Researcher: An arginine stands where a helix gives way to a loop on our target, a MarR family transcriptional regulator from Hyphomicrobiales. The binder is a nanobody.

The target sequence is: MTVDTKPGPRRRDAPATEMPDKEGIVGYKLRRAQLVVFHDFLQTFARMKIRPAEFSVLSMIARTPGLKQTEIAEALGIKRANFVALMDGLEARGLADRRKGGADRRSHALHLTPEGERFVRKMVAVWHEHEDRMVDRLGGPQERDRLIELLDRLLAGQEAAKED

The starting nanobody is: QVQLQESGGGLVQPGGSLRLSCAASGGTFGTILMSWVRQAPGEGREWVSSITTASGKPFYADSVKGRFTIARDNVKNTLYLLMDSLKSDDTAVYYCAKISLLWPGVLSTHWGQGTQVTVSS

Backbone model:
Amino acid sequence: MTVDTKPGPRRRDAPATEMPDKEGIVGYKLRRAQLVVFHDFLQTFARMKIRPAEFSVLSMIARTPGLKQTEIAEALGIKRANFVALMDGLEARGLADRRKGGADRRSHALHLTPEGERFVRKMVAVWHEHEDRMVDRLGGPQERDRLIELLDRLLAGQEAAKED
Amino acid sequence: QVQLQESGGGLVQPGGSLRLSCAASGGTFGTILMSWVRQAPGEGREWVSSITTASGKPFYADSVKGRFTIARDNVKNTLYLLMDSLKSDDTAVYYCAKISLLWPGVLSTHWGQGTQVTVSS
């Protein structure tokens, strides 16, 4: 199905050698909007006193309980030494632990503690507050849905090329 | 919208083999891991196997290592689990999952509907 809508009036007041007014350029607006959304999002992690990389690890543990340290590090693309330090920090905070295994700490399966499960749930709730603020700035859920629809049209046909 | 559809389950005798398939449709943006997870009646979910999307590196739970093989066909956008030497303990609903990293610190998981595997004589 083709989108059967005409664009708004063309910009005809610019000389042929000049770029169009940036306020009407889709790519410029998307870049600017992404920065606004991302700034508010990062303040969420600062408020919760957790780095995004640390929360990625915690979230992976939540989704794949029993995966070993090396396997999570591989999936997230984190170097082993950095992963060990992140995991030690999470364990020290009582958010995750290692189940019994051999003496090699890297071979232990990783699991959330009850406190870790509560922390992940709280982070999800705080993230929803971030999303709600963005929806409010758009003018409500109906406007959010319209924006998503337009963005989906822009993204159409690109998924197979981006898989790898 | 990402959708995952599992198939290939069924009834098999101990020692038998099955191949599970998970056809994916929709977006693949940011996918870092694809997984098989199973759930037996009255039990929690148990991770079975995963494969990374970047390097294609497979991982297996100790309970299935050497018996199960995970593979991905990028052209068909399909995940497979080849199960050999099946035991009664392997009886469960098997779910396909797709894990994506959307932003630093933000993971999302899409689940399939599951396919039943029953190993009994």
């Amino acid at each position: 199905m083709t989108v059967d809508t005409k664009p708004g009036p063309r910009r005809r007041d610019a000389p042929a050698t000049e770029m169009p007014d940036k306020e009407g350029i889709v790519g410029y607006k998307l870049r600017r909007a992404q920065l606004v959304v991302f700034h508010d999002f990062l303040q969420t992690f600062a408020r919760m006193k957790i780095r995004p990389a640390e929360f990625s690890v915690l979230s992976m543990i939540a989704r794949t309980p029993g995966l070993k340290q090396t396997e999570i590090a591989e999936a997230l693309g984190i170097k082993r030494a950095n992963f060990v330090a992140l995991m030690d920090g999470l364990e020290a905070r009582g958010l995750a632990d290692r189940r019994k295994g051999g003496a090699d700490r890297r071979s232990h399966a990783l699991h959330l503690t009850p406190e870790g499960e509560r922390f992940v749930r709280k982070m999800v709730a705080v993230w929803h507050e971030h999303e709600d603020r963005m929806v409010d700035r758009l003018g409500g859920p109906q406007e959010r849905d319209r924006l998503i629809e337009l963005l989906d049209r822009l993204l159409a046909g690109q998924e197979a090329a981006k898989e790898d | 919208q990402v959708q995952l559809q599992e198939s290939g389950g069924g009834l098999v005798q101990p020692g038998g083999s099955l191949r599970l398939s998970c056809a994916a449709s929709g977006g693949t943006f940011g996918t870092i891991l694809m997984s098989w997870v199973r759930q037996a009646p009255g039990e929690g979910r148990e991770w079975v196997s995963s494969i990374t999307t970047a390097s294609g590196k497979p991982f297996y739970a100790d309970s299935v290592k050497g018996r199960f093989t995970i593979a991905r066909d990028n052209v068909k956008n399909t995940l497979y689990l080849l199960m050999d030497s099946l035991k009664s303990d392997d009886t469960a609903v098997y779910y396909c999952a797709k894990i994506s990293l959307l932003w630093p610190g933000v993971l999302s998981t899409h689940w399939g509907q599951g396919t039943q595997v029953t190993v009994s004589s």

How do they meet?

Modeller: That arginine is R63, with each chain numbered sequentially rather than by an antibody scheme. The nanobody's CDR3 loop lies against it and against target S56, S59, M60, F38 and F41. CDR2 meets target E71 and E74, while CDR1 reaches M60 and the region around E159. All structures and binding effects here are computed estimates that experiments would have to confirm.

Researcher: The starting design is our incumbent, the best so far. What does G26H/L107W do, with one mutation in CDR1 and one in CDR3?

Modeller: This variant is predicted to bind far worse. In the incumbent, G26 only grazes target E159, whereas L107 rests against S59, M60 and R63 and hydrogen-bonds to R63 through its backbone. The variant has no reliable modelled placement, so its new contacts are unknown. Neither mutation is kept.

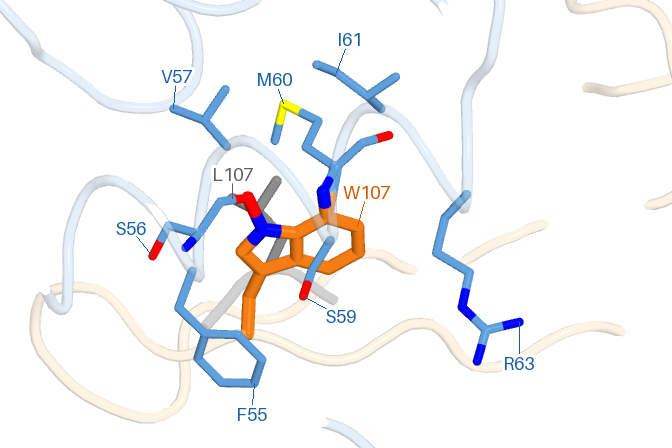
L107W near target S59, M60 and R63, with the old side chain in gray, the new one in orange and target residues in blue. These views use one predicted model apiece and draw its polar contacts as dashes; the discussion ignores those that don't recur across predictions.

Researcher: And L107W alone?

Modeller: Predicted affinity again decreases sharply, and the placement is again uncertain. Tryptophan is therefore enough to do the damage. Its broad, rigid rings probably cannot fit where leucine nestles against the target helix, so L107 stays.

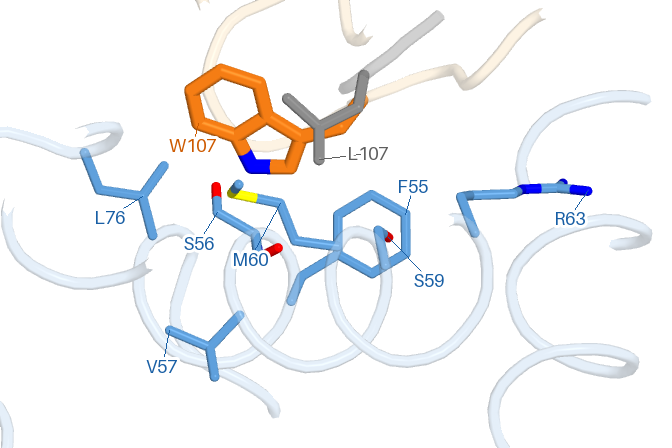
L107W with target S56, S59, M60, R63 and L76.

Researcher: What about G26A alone?

Modeller: Predicted binding is essentially unchanged. Alanine makes no lasting contact in place of glycine's faint one with target E159, and binder T28 loses its packing against E163. These contacts seem to count for little, and the incumbent stands.

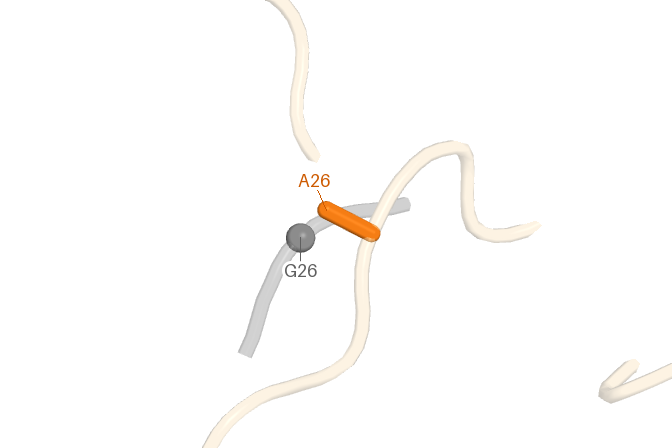
G26A, with no target residue close enough to be drawn.

Researcher: How does P104E/G105N in CDR3 fare?

Modeller: It is a poorer predicted binder and is set aside. P104 lightly touches a largely nonpolar target patch including F38, F41 and P52, where glutamate finds no steady partner. N105 lies against target P52 and A53 but lacks glycine's backbone hydrogen bond to S56. Binder I32 also loses its packing with M60, and L107 with R63. The loop may be seated differently, but either mutation could be responsible.

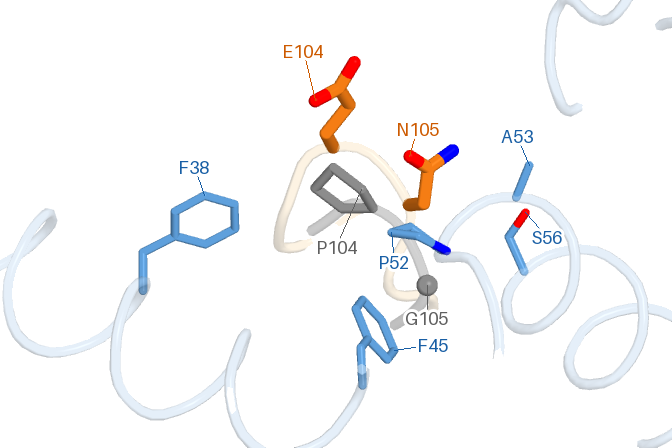
P104E/G105N with target F38, F45, P52, A53 and S56.

Researcher: Suppose three CDR1 mutations come with one in CDR3, as G26R/G27Y/I32F/V106A.

Modeller: That combination is expected to hurt. R26 and Y27 find no stable hold. F32 extends isoleucine's contact with target M60 to A75 and L76, and A106 still meets F41. Binder K57 gains a salt bridge to target E74, but S55 loses its hydrogen bond there and L107 its packing against R63. These mixed changes single out no cause, and the incumbent remains.

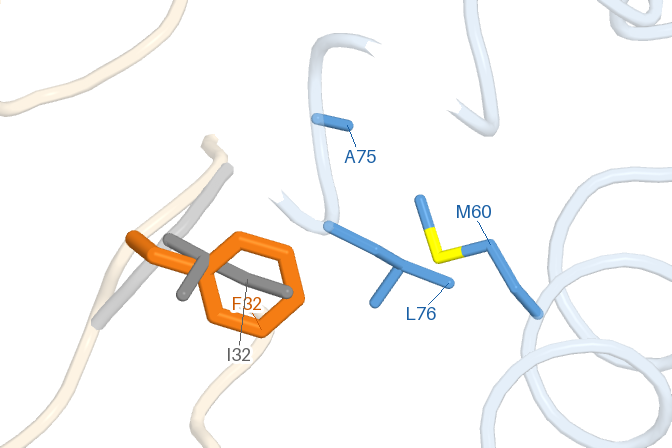
I32F with target M60, A75 and L76.

Researcher: What happens with just G105L?

Modeller: It is computed to be strongly unfavorable, so glycine stays. G105 hydrogen-bonds through its backbone to target S56, while the leucine variant cannot be placed with confidence. Glycine permits close approach and backbone angles that other residues tolerate poorly. The loop may need that here, which would also fit the milder setback of the variant containing G105N.

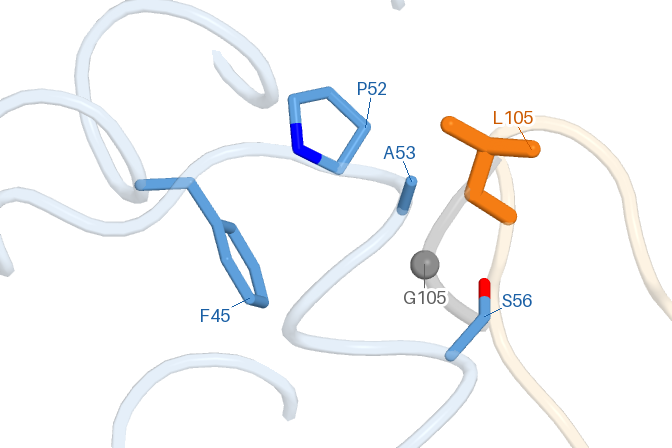
G105L with target F45, P52, A53 and S56.

Researcher: And W103Y/V106G, in the same loop?

Modeller: Predicted affinity increases, and this becomes the incumbent. W103 lies against target Q34, F38 and F41, whereas the smaller tyrosine only skims Q34 and F38. Position 106 trades valine's contact with F41 for a backbone hydrogen bond to S56. Binder P104 now settles against F41 and P52, and F59 against L67, although I32 and I99 lose their packing with M60 and R63, respectively. Less bulk plausibly lets the loop sit closer, but the credit belongs to the pair.

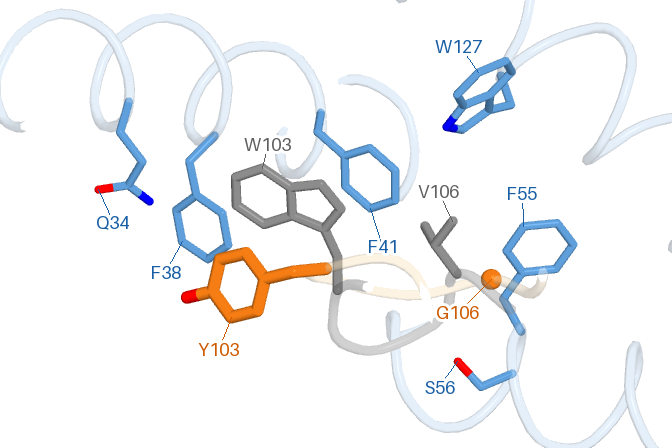
W103Y/V106G with target Q34, F38, F41 and S56.

Researcher: On that background, what does P104V/G105Q do?

Modeller: It makes a much poorer predicted binder and is dropped. Of proline's contacts with target F38, F41 and P52, valine retains only F41. Glutamine reaches target W127, where glycine had only light contacts around P52 and S56, and binder G106 loses its hydrogen bond to S56. Replacing both a rigid proline and a flexible glycine probably reshapes the turn.

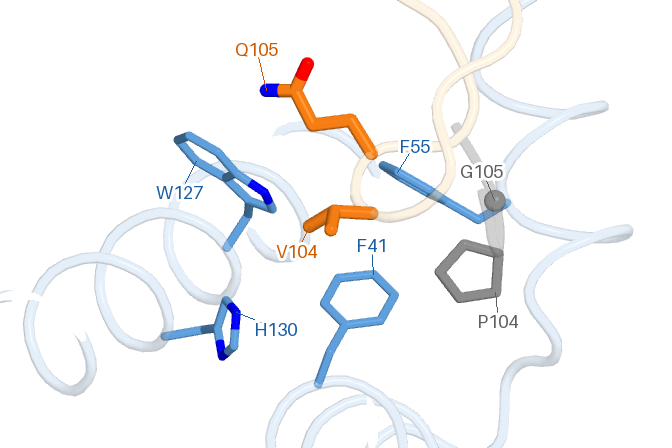
P104V/G105Q with target F41, F55, W127 and H130, the old binder laid onto the new pose.

Researcher: How about S55R/K57R in CDR2?

Modeller: The pair is computed to be about neutral, so it is not adopted. R57 keeps lysine's packing against target E74 and adds a salt bridge, while R55 gives up serine's hydrogen bond to that same glutamate. The gain and loss may cancel, or both may be small.

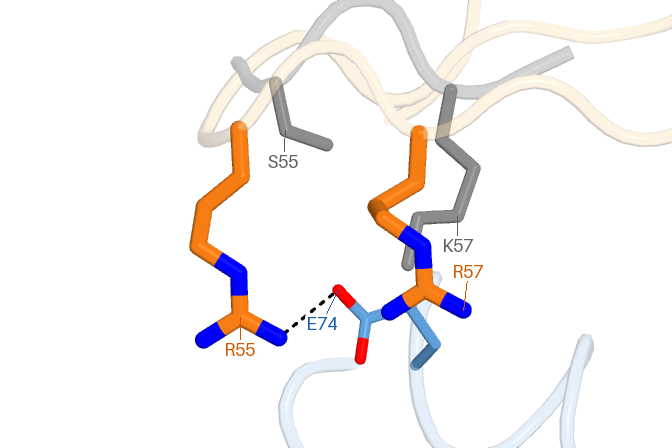
S55R/K57R with target E74.

Researcher: And G26R/F29T in CDR1?

Modeller: Predicted affinity stays about level. R26 forms no lasting contact, although the glycine it replaces brushes the acidic target E159. F29 has no steady partner, and threonine merely grazes target K162. An opposite charge nearby does not guarantee a salt bridge. The incumbent is unchanged.

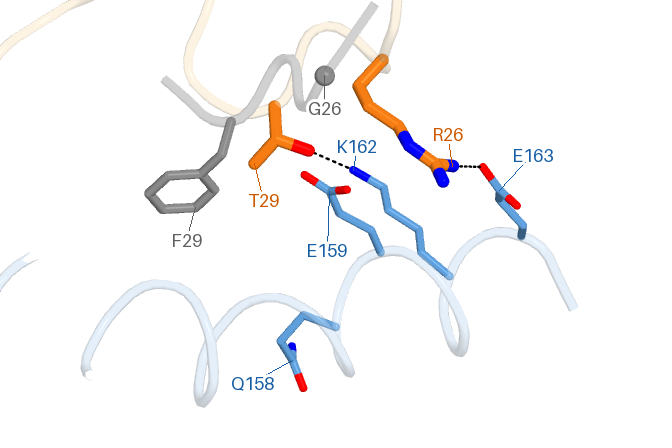
G26R/F29T with target Q158, E159, K162 and E163.

Researcher: What comes of I99E/P104F in CDR3?

Modeller: It is predicted to bind worse and is not kept. Like the isoleucine, E99 scarcely reaches target R63, so the new charge earns no salt bridge. F104 keeps target F38 and F41 but exchanges P52 for W127, and binder Y103 gains a hydrogen bond to Q34. The cost could lie in an unpaired charge, the loss of proline's constraint on the loop, or both.

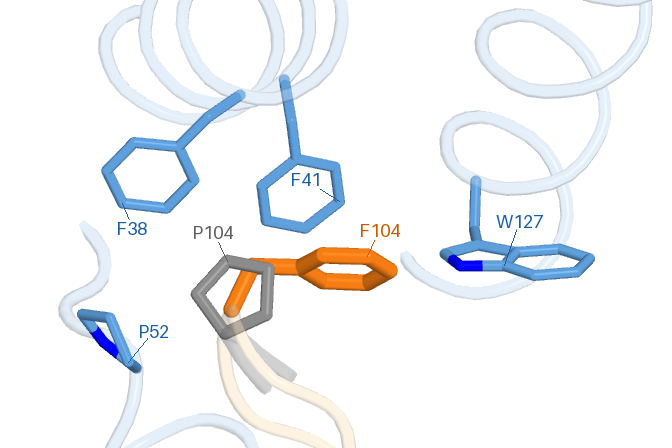
P104F with target F38, F41, P52 and W127.

Researcher: What about T109D, further along CDR3?

Modeller: This mutation is expected to help, and it joins the incumbent. Threonine's hydrogen bond to target R63 becomes a salt bridge from aspartate. Binder I99 and L107 also gain packing against R63, while F59 loses its contact with E74. The carboxylate probably holds the arginine's charged tip so that its nonpolar stem can rest against those hydrophobic side chains.

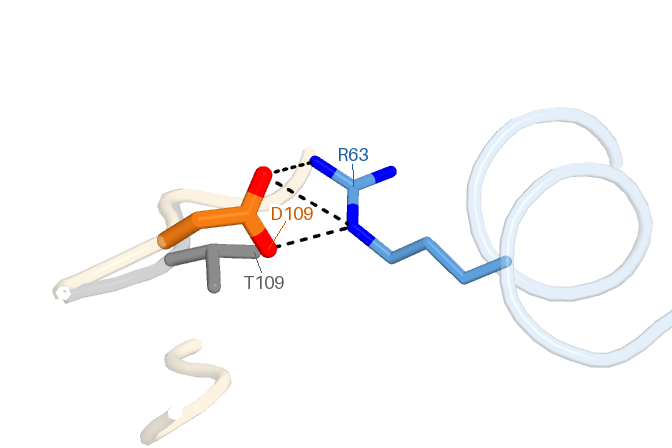
T109D with target R63.

Researcher: How does T28Y/I99Y/G105Y/L107S, spanning CDR1 and CDR3, compare with that?

Modeller: Predicted affinity decreases steeply, and the variant is discarded. In the incumbent, I99 and L107 both lean on target R63, G105 sits lightly by P52, F55 and S56, and T28 hardly meets E163. No dependable arrangement emerges for the variant. Bulk at 105 and loss of leucine at 107 are plausible causes given the earlier variants, though neither is isolated here.

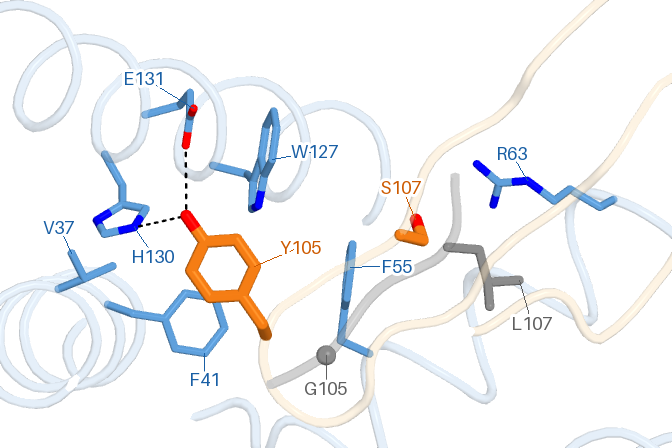
G105Y/L107S with target F41, F55, R63 and W127.

Researcher: And G27N/T28H/S35R/T52L, across CDR1 and CDR2?

Modeller: Together they are computed to be favorable, and all four enter the incumbent. The old residues have little or no target contact. Now N27 lies against target E159, H28 against K162, and L52 against L67 and E71. R35 runs alongside target R63 and hydrogen-bonds to its backbone, bringing two positive charges close, which binder D109 may help offset.

The nanobody also shifts. Its I32 gains packing with M60 and A75, and S50 a hydrogen bond to T64, while L33 leaves A75, W47 leaves L67, and S55 loses its bond to E74. Broader contact probably explains the gain, but no single mutation can claim it.

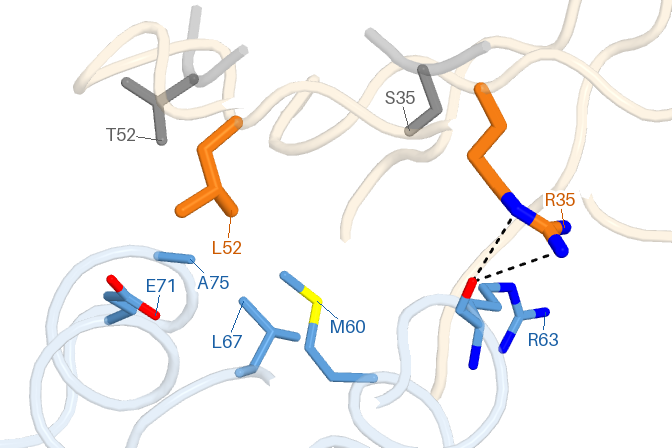
S35R/T52L with target M60, R63, L67, E71 and A75.

Researcher: What does S55K/P104E do, in CDR2 and CDR3?

Modeller: The pair is computed to be unfavorable, so the incumbent holds. K55 forms a salt bridge with target E74, where serine now has no steady contact. E104 still touches target F38 and F41 but loses P52, and binder F59 loses G66. A carboxylate is costly to strip of water beside nonpolar rings, and that, with the loss of proline's shape, may outweigh the new bridge.

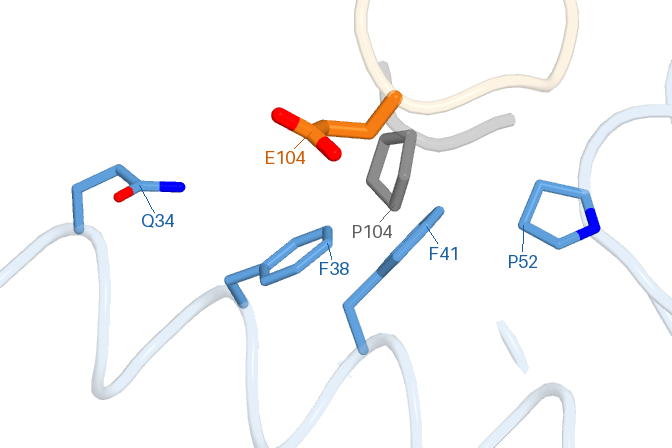
P104E with target Q34, F38, F41 and P52.

Researcher: Which design is best overall?

Modeller: The one carrying G27N/T28H/S35R/T52L/W103Y/V106G/T109D. It is predicted to bind far better than the start, with a confidently modelled interface.

Its sequence is: QVQLQESGGGLVQPGGSLRLSCAASGNHFGTILMRWVRQAPGEGREWVSSILTASGKPFYADSVKGRFTIARDNVKNTLYLLMDSLKSDDTAVYYCAKISLLYPGGLSDHWGQGTQVTVSS

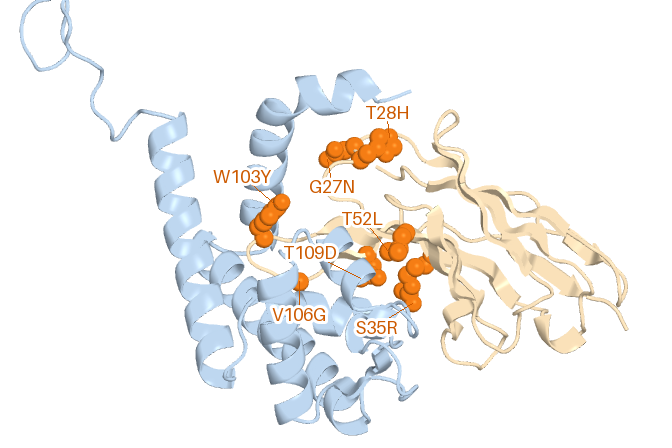
The whole final complex, with the target in pale blue, the binder in pale orange and the side chains that differ from the start as orange spheres.

Researcher: So what does this target want from a binder?

Modeller: The predictions favor surrounding target R63, with aspartate at binder position 109 for its charge and aliphatic side chains at 99 and 107 for packing. Leucine at 107 also covers target S59 and M60. Toward target F38, F41 and P52, they favor a compact CDR3 turn of Y103, P104, G105 and G106, whose backbone hydrogen-bonds to S56.

Around that core, they favor, as a group, a hydrophobic L52 by target L67, a long R35 reaching the backbone of R63, and polar N27 and H28 by E159 and K162.

They argue against tryptophan at 107 and larger residues at 105. Every variant replacing P104 is also a poorer predicted binder, though each carries a second mutation. Variants that change position 26 or add a salt bridge to target E74 show no predicted gain.